The target is a protein from Planctomycetales with two copies of a leucine-rich repeat. The binding site spans its strands and neighbouring loops, where charged side chains border a hydrophobic patch.

Target sequence: MKRILVASGLCFCPLLLSSCTDTPLPKATSFRQQLERVRAGETSEIIVGGEAITDDEFVLLAGIETLQKLDVANLQATADGLKHLASAENLEHVVFGGPSVDDAALEQLSRCSNLRVVNLPDATFSNEGLRHLTELSNLALLRFHSKNVSNAGMQHIAEMKSVRFLHLIGVPITDDGLRVLETMTQLESFYIDDGLTTDDGIERLWKAIPGLHIHVNQEHSDRDPNRHPH

Starting nanobody: QVQLQESGGGLVQPGGSLRLSCAASGRISSTDAMSWFRQAPGKEREFVATASWNGGRTFYADSVQGRFTVSRDNAKNTVYLQMNSLKPEDTAVYYCAIGLLDADGVYPLYWGQGTQVTVSS

A model of the two together, with the target as the first chain:
Amino acid sequence: MKRILVASGLCFCPLLLSSCTDTPLPKATSFRQQLERVRAGETSEIIVGGEAITDDEFVLLAGIETLQKLDVANLQATADGLKHLASAENLEHVVFGGPSVDDAALEQLSRCSNLRVVNLPDATFSNEGLRHLTELSNLALLRFHSKNVSNAGMQHIAEMKSVRFLHLIGVPITDDGLRVLETMTQLESFYIDDGLTTDDGIERLWKAIPGLHIHVNQEHSDRDPNRHPH
Amino acid sequence: QVQLQESGGGLVQPGGSLRLSCAASGRISSTDAMSWFRQAPGKEREFVATASWNGGRTFYADSVQGRFTVSRDNAKNTVYLQMNSLKPEDTAVYYCAIGLLDADGVYPLYWGQGTQVTVSS
């Protein structure tokens, strides 16, 4: 059964299946090749997929102020490498995937004060680690997966008053966790899958936040009141 | 902070063409996208097309693919929507938006006031 995300008055975008499929995919370029383009002023983004990115690559970011997006699907860096992100003063968007994304990684991300988008698939950070992200006053989109985040972590998320789009993927929260989020009256979109919530909890959250659009993964919950047919 | 003004809407016959413009004032990040959405009477607002600022990539809803073209002029902070082969089903208020672009979608932060497009014989 196909999951479809729809947000009234907000973006739902099938960009992953767009007309770009008629264009041959570019040859995969390495982190270091993309970094040279950033140094040359040709781009402000680095996007790498399967390449393992370690502290050796992150040290090369020292002094790179023009970087605005860093998307690393296979992160294998530690806090020692990640501390070099502090020199990327214009960094607005990160996607860091994998188990290296722990509490220490979040502490380093908290130093990137211009972040607007944080997307952390397959991460391992805890409820306590989430506290670091409360320092990001420009954060608008927070998307993450961590099995180590529960209801207690929702207290930290509720402090993030700049967040308008929240996506919890495989985060084991219950209706008690949803109740904590009710104070985020600025939320415009909430996505959750693989949670432990009920229809009543989802409905309560939806009623508590005017204009909120909620999307729930159908395979793990059948309770999104705005879910469209499959 | 950012203000958007659409123009170019109007009445057109089926099969006709229109070109919408959206001018932005204020700061636009190179990681942002400018997008077009539309809302037909009695329906929810839906995505139409987007253009990324930084890479020139464009994305289209299936219902408009091949008929609509989005383009941008970064010097003028303006995005355009060229709409060809218009159908009655394209009748809607068209909105410009600037927002975040991530791998899973476009997330509007700022909206224009909208411009009416009516396709009627």
């Amino acid at each position: 059964m196909k999951r479809i995300l729809v947000a009234s008055g907000l973006c739902f975008c099938p960009l992953l299946l767009s007309s770009c499929t008629d264009t041959p995919l570019p040859k995969a370029t390495s982190f270091r090749q993309q970094l040279e383009r950033v140094r040359a002023g040709e781009t402000s983004e680095i996007i790498v997929g399967g390449e393992a990115i370690t502290d050796d690559e992150f040290v090369l970011l020292a002094g790179i102020e023009t970087l605005q997006k860093l998307d690393v699907a296979n992160l294998q860096a530690t806090a020692d490498g990640l501390k070099h992100l502090a020199s990327a003063e214009n960094l607005e968007h990160v996607v860091f995937g994998g188990p290296s994304v722990d509490d220490a990684a979040l502490e380093q991300l908290s130093r990137c004060s211009n972040l607007r988008v944080v997307n952390l698939p397959d991460a391992t950070f805890s409820n306590e680690g989430l506290r670091h992200l409360t320092e990001l006053s420009n954060l608008a989109l927070l998307r993450f997966h961590s099995k180590n985040v529960s209801n207690a972590g929702m207290q930290h998320i509720a402090e993030m008053k700049s967040v308008r789009f929240l996506h919890l993927i495989g985060v084991p929260i219950t209706d008690d966790g949803l109740r904590v989020l009710e104070t985020m009256t600025q939320l415009e979109s909430f996505y959750i899958d693989d949670g432990l919530t009920t229809d009543d909890g989802i409905e309560r959250l939806w009623k508590a936040i005017p204009g909120l659009h909620i999307h729930v993964n159908q395979e793990h919950s059948d309770r999104d009141p705005n879910r469209h047919p499959h | 902070q950012v203000q958007l003004q659409e123009s170019g809407g109007g009445l057109v016959q089926p099969g006709g063409s229109l070109r919408l413009s959206c001018a932005a004032s204020g700061r636009i990040s190179s990681t942002d996208a400018m997008s077009w959405f539309r809302q037909a009477p009695g329906k929810e607002r839906e995505f139409v097309a987007t253009a990324s600022w930084n890479g020139g990539r464009t994305f289209y809803a299936d219902s408009v693919q091949g008929r609509f073209t989005v383009s941008r002029d970064n010097a003028k902070n303006t995005v355009y929507l060229q709409m060809n082969s218009l159908k009655p089903e394209d009748t809607a208020v068209y909105y410009c938006a600037i927002g975040l672009l991530d791998a899973d979608g476009v997330y509007p932060l700022y909206w224009g006031q909208g411009t009416q497009v009516t396709v009627s014989s």

Of the binder's three recognition loops, CDR1 initially meets target Q68, E92 and R116, CDR2 reaches target E45, and CDR3 covers target V117, L141 and F165. All structures and outcomes here are predictions, untested by experiment. Each candidate is made from the reference, the best design so far, and its edits carry forward only if it ranks higher.

## Candidate 1: T58F

Binder T58, in CDR2, only grazes target C20. With phenylalanine in its place, the candidate ranks about the same. The ring brushes target C20 and T21, probably burying too little surface to matter.

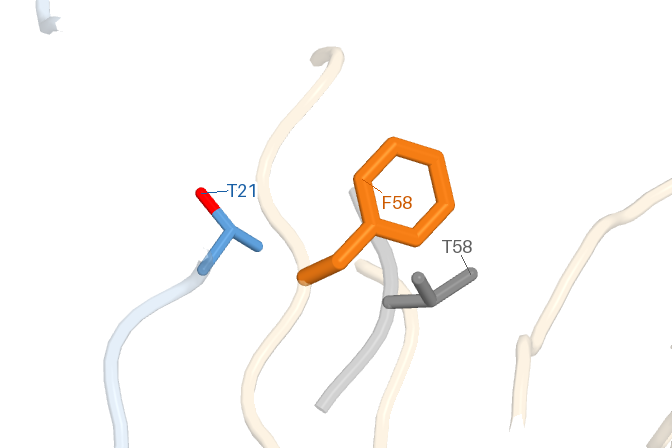
T58F beside target T21, with the old side chain gray, the new one orange and the target blue. In every panel, a dashed line is a polar contact in that particular model; some don't hold up in repeat predictions, and the text doesn't count them.

## Candidate 2: F59L/D104G

In CDR2, F59 rests against target L15 and C20. In CDR3, D104 forms a salt bridge with target R143 and a hydrogen bond with target H167. The candidate is predicted to bind more tightly and becomes the reference.

Neither new residue keeps a steady contact, but the binder shifts and its D102 gains packing against target N119. Glycine may let the loop settle more comfortably, although the two edits cannot be separated.

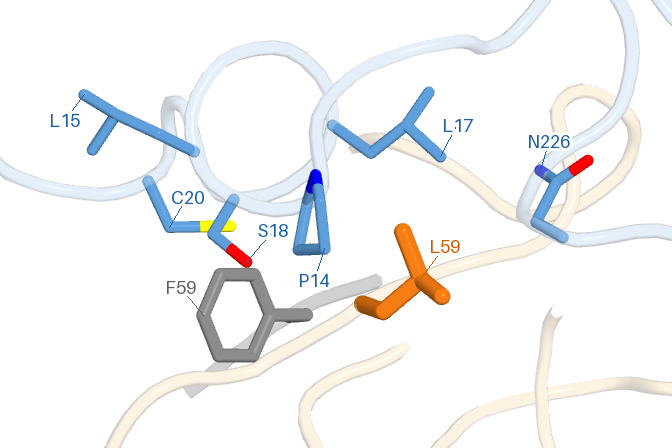
F59L with target P14, L15 and C20 among the nearby residues.

## Candidate 3: T58Y/Y107V

Binder T58 now has no lasting partner, whereas Y107 in CDR3 lies against target L141, F165 and Y191. This pair of edits ranks far lower, and no reliable pose emerges. A plausible cause is that valine is too short to cover the patch beneath the ring, though T58Y may contribute.

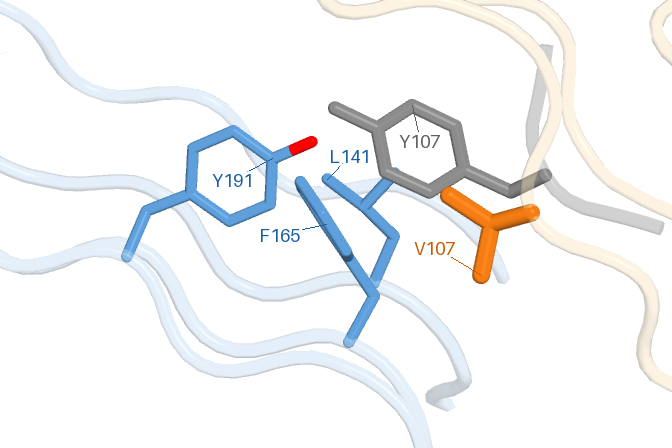
Y107V with target L141, F165 and Y191.

## Candidate 4: L101S/D102F

Within CDR3, L101 skims target K69 and H93. Its neighbour D102 hydrogen-bonds to target H93 and N119 while nestling against target V117 and L141. A much weaker binder is expected, and its placement is uncertain. Phenylalanine cannot accept the aspartate's hydrogen bonds and may crowd the site, but the serine's share is unknown.

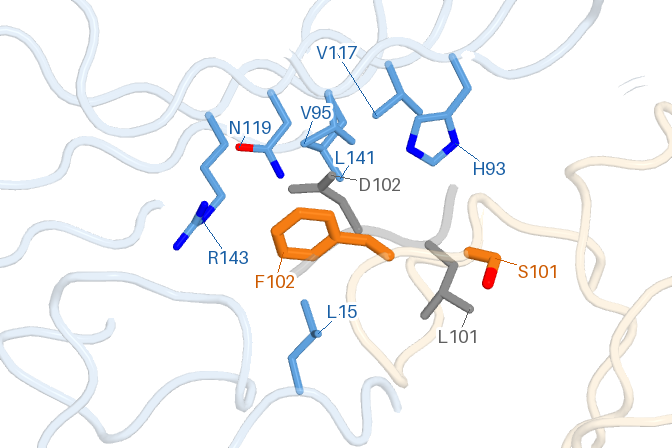
L101S/D102F with target H93, V117, N119 and L141.

## Candidate 5: L100S/V106F/P108Q

All three edits fall in CDR3. L100 presses on target V117 and F165, V106 has no stable contact, and P108 lightly meets target R164, F165 and E188. The candidate ranks far below the reference.

It adopts a different pose, with S100 and Q108 disengaged and F106 just reaching target R111. Losing leucine's hydrophobic contact or proline's rigidity could unseat the loop.

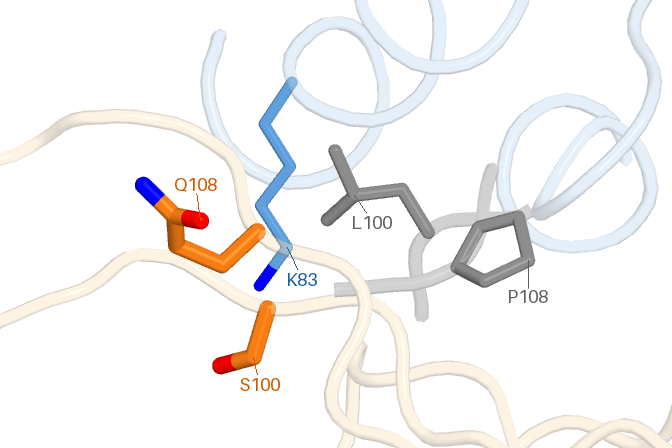
L100S/P108Q near target K83, with the old binder laid onto the new pose.

## Candidate 6: D32Q/N54S/L101M

D32 in CDR1 forms a salt bridge with target R116, N54 in CDR2 hydrogen-bonds to target S44, and binder L101 grazes target K69 and H93. The edited nanobody is predicted to bind more weakly.

All three replacements make only glancing contacts. The shifted pose brings salt bridges from binder R27 and R57 to target E92 and D22, respectively, but these apparently do not make up for what is lost.

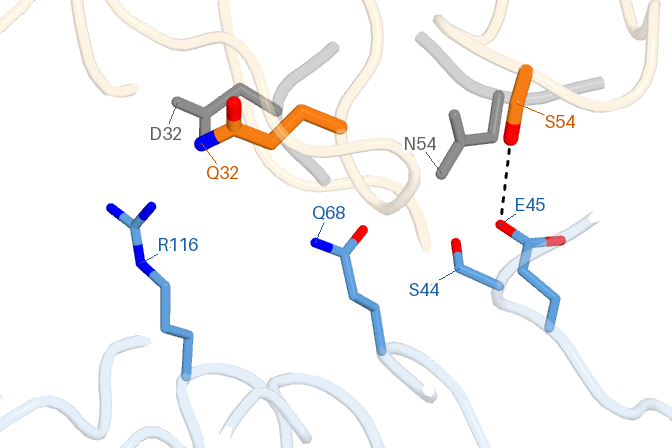
D32Q/N54S with target S44, E45, Q68 and R116.

## Candidate 7: T58A/Y107E

Alanine replaces the unengaged T58, and glutamate replaces the ring lying on target L141, F165 and Y191. The result ranks far lower.

Binder E107 still meets target L141 and F165 and adds hydrogen bonds to target H167 and S189. However, the pose moves, and binder D102 loses its bonds to target H93 and N119. Drawing a charge out of water onto a hydrophobic surface may cost more than the new bonds return.

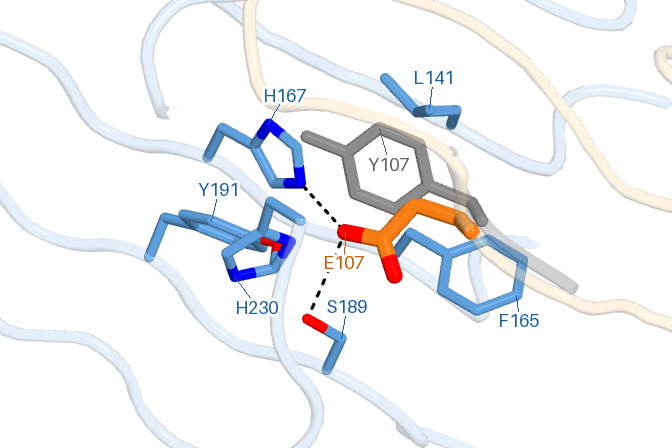
Y107E with target L141, F165, H167 and S189.

## Candidate 8: L59F/A103R/V106I

Binder L59 and V106 lack steady partners, while A103 in CDR3 brushes target F12, N119 and R143. Predicted binding is essentially unchanged, so the reference stays. R103 forms a salt bridge with target D71 in a shifted pose, and the other two positions remain free. The cost of immobilising a long arginine may cancel the gain.

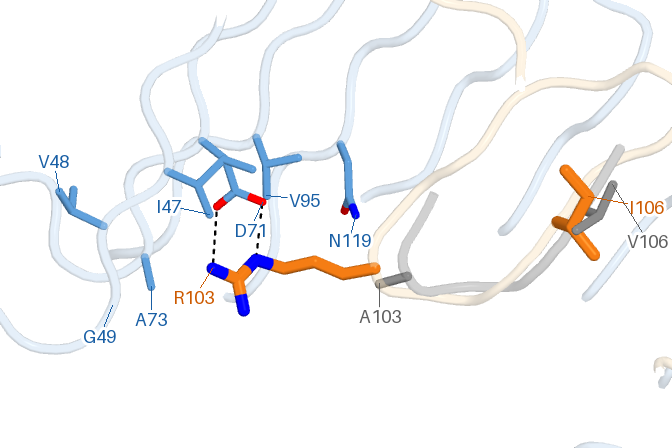
A103R/V106I with target D71, V95 and N119.

## Candidate 9: T31V

T31 in CDR1 sits against target Q68 and E92 and hydrogen-bonds to target E92 and R116. With valine here, the nanobody is expected to be a far weaker binder, and it has no dependable pose. Valine has nearly threonine's shape, with a methyl replacing the hydroxyl, so the missing hydrogen bonds are the likely cause.

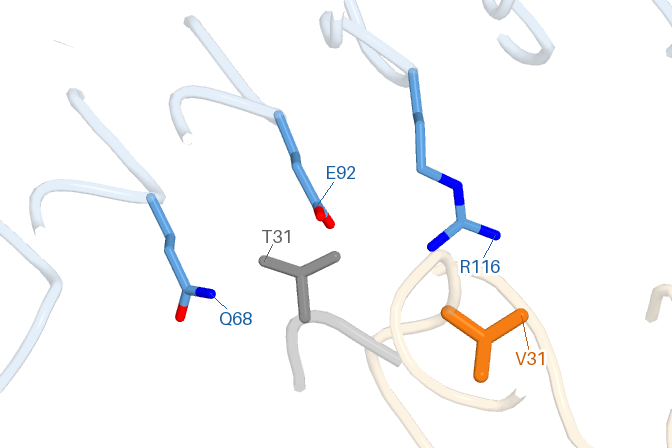
T31V laid onto the earlier pose, with target Q68, E92 and R116.

## Candidate 10: L109Y

L109 in CDR3 leans on target R164 and F165, and its backbone hydrogen-bonds to that arginine. The tyrosine variant ranks far lower and cannot be placed with confidence. Its longer, stiffer side chain may not fit where leucine does.

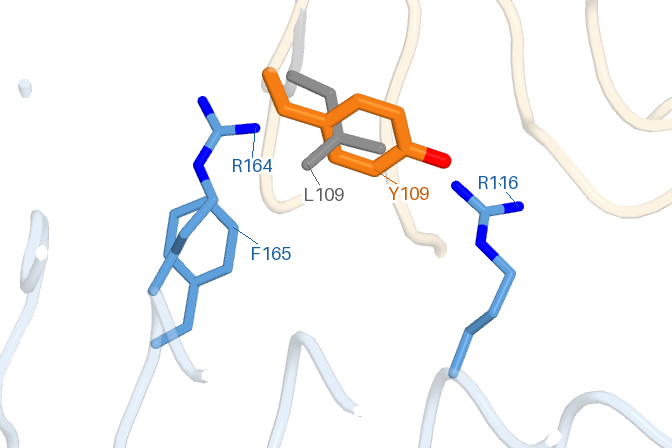
L109Y laid onto the earlier pose, with target R116, R164 and F165.

## Candidate 11: S29Q/D32S

In CDR1, S29 hydrogen-bonds to target E92 and R116, and D32 pairs with the same arginine. This candidate is predicted to bind much more weakly, with no trustworthy pose. Both replacements are polar, which suggests that this network depends on reach or charge as well as polarity.

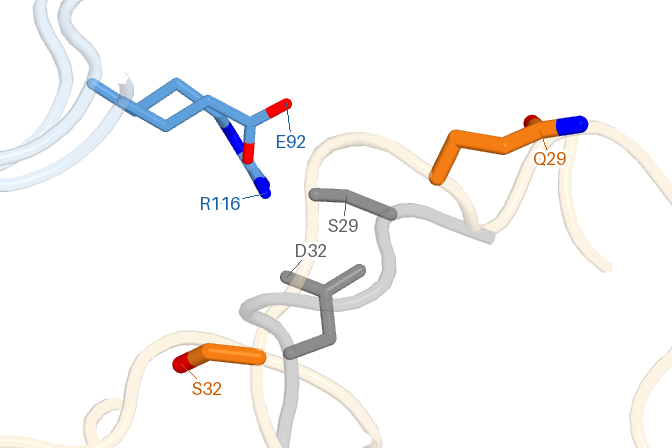
S29Q/D32S laid onto the earlier pose, with target E92 and R116.

## Candidate 12: G105E

G105 in CDR3 makes no sustained contact with the target. Glutamate here ranks higher, and the edit joins F59L/D104G in the reference.

E105 has no steady partner either, so its contacts do not explain the gain. The effect may be indirect, since the pose shifts and binder Y107 gains packing against target H167.

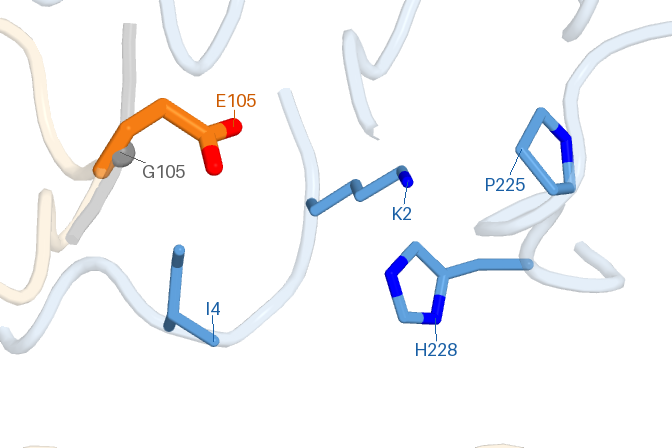
G105E with target K2, I4, P225 and H228.

## Candidate 13: Y107F/P108T/L109F

Binder Y107 covers target L141, F165 and H167, P108 skims target R164, F165 and E188, and L109 holds target R164 and F165. Together the edits are expected to give a weaker binder.

Both phenylalanines preserve the packing, and binder D102 and E105 gain salt bridges to target R143. Yet the backbone hydrogen bond to target R164 disappears. That loss, or a looser loop without proline, may outweigh the additions.

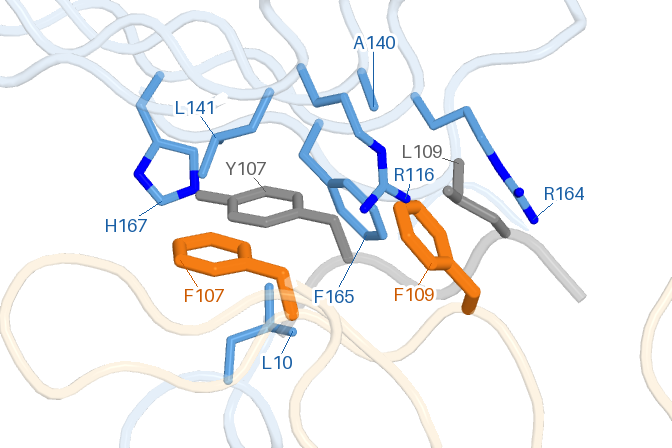
Y107F/L109F with target L141, R164, F165 and H167.

## Candidate 14: T31I/S52R/L59F

Binder T31 now touches target Q68 and hydrogen-bonds to target E92, while S52 and L59 in CDR2 are unengaged. The candidate is predicted to bind more tightly, and all three edits are kept.

In the shifted pose, I31 lies against target E45 and Q68, and R52 forms a salt bridge with target D22 despite the like charge of target K69 nearby. Restored F59 stays free, and binder E105 gains a hydrogen bond to target Y191. Isoleucine's extra reach over valine may offset the lost hydroxyl, or R52 may compensate for it.

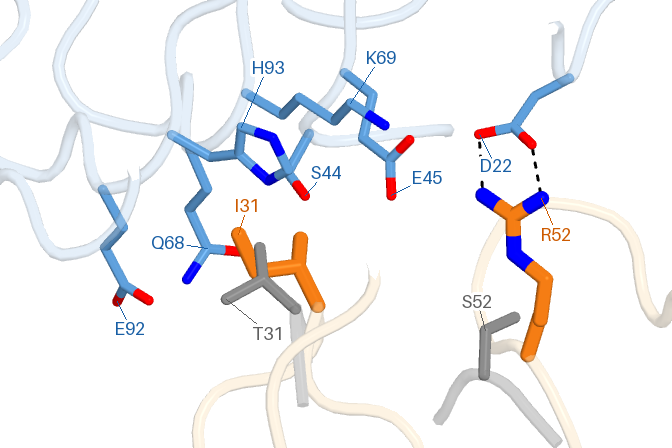
T31I/S52R with target D22, E45, Q68 and K69.

## Candidate 15: D32Q/R57S

Binder D32 pairs with target R116 but also lies near the like-charged target E92. R57 in CDR2 brushes the target loop from T21 to P24. The candidate ranks far lower.

Q32 only grazes target R116, and S57 has no stable contact. Relieving the repulsion seems not to repay the lost salt bridge, though removing R57 may also matter.

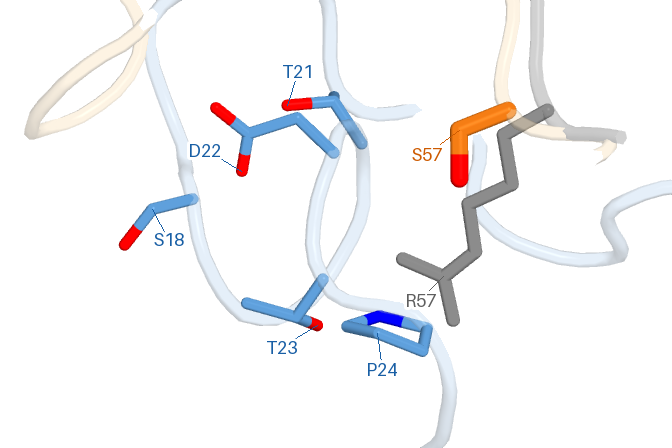
R57S with target T21, D22, T23 and P24.

## Candidate 16: S30L/N54Y

S30 in CDR1 hydrogen-bonds to target Q68, and N54 in CDR2 to target E45. With both enlarged, the nanobody is predicted to bind far more weakly.

L30 rests on target Q68, Y54 finds no steady partner, and binder I31 slides from target E45 toward E92 and H93. Bulk appears to be a poor substitute for hydrogen bonds along this polar edge.

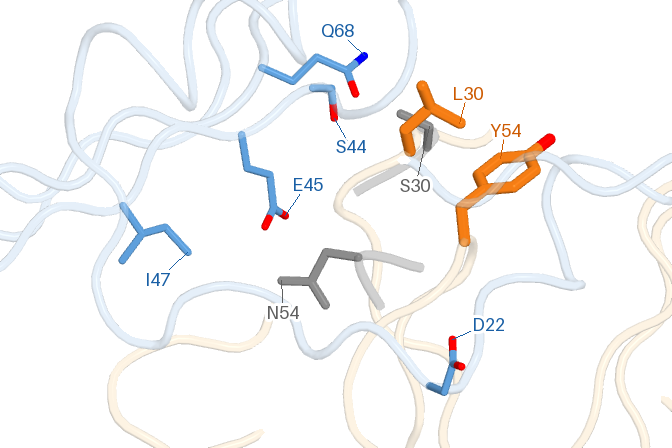
S30L/N54Y with target S44, E45 and Q68.

## What the target wants

The best design is candidate 14, which ranks far higher than the start. It carries T31I/S52R/D104G/G105E, with position 59 returned to phenylalanine.

Final sequence: QVQLQESGGGLVQPGGSLRLSCAASGRISSIDAMSWFRQAPGKEREFVATARWNGGRTFYADSVQGRFTVSRDNAKNTVYLQMNSLKPEDTAVYYCAIGLLDAGEVYPLYWGQGTQVTVSS

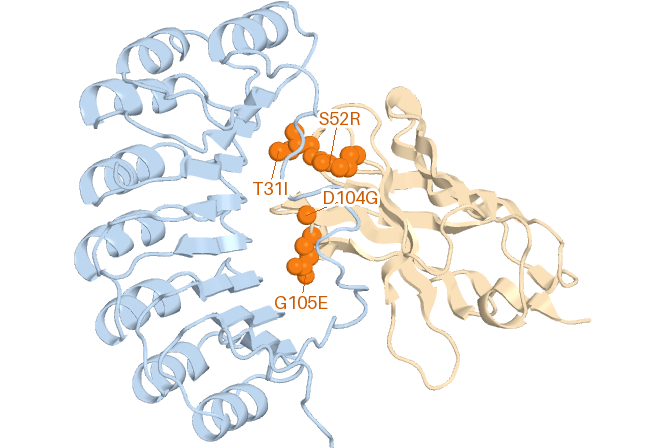
The final complex, with the target pale blue, the binder pale orange and the side chains that differ from the start as orange spheres.

In CDR3, the predictions favor leucine at 100 against target V117, aspartate at 102 for target H93 and N119, and an aromatic ring at 107 over target L141, F165 and H167. Leucine suits 109, where the backbone bonds to target R164. Glutamate is preferred to glycine at 105, and the salt bridge from 104 appears dispensable.

In CDR1 and CDR2, they favor small hydrogen-bonding residues at 29, 30 and 54 and aspartate at 32 facing target R116. Isoleucine at 31 is favored in company with arginine at 52, which reaches target D22. Most of these preferences rest on combined edits.

The clearest changes to avoid are T31V and L109Y, each costly alone. The predictions also disfavor combinations that shrink or charge binder position 107, neutralise 32, or put a ring at 102. An added salt bridge is no guarantee of a higher rank, especially when established contacts are lost along the way.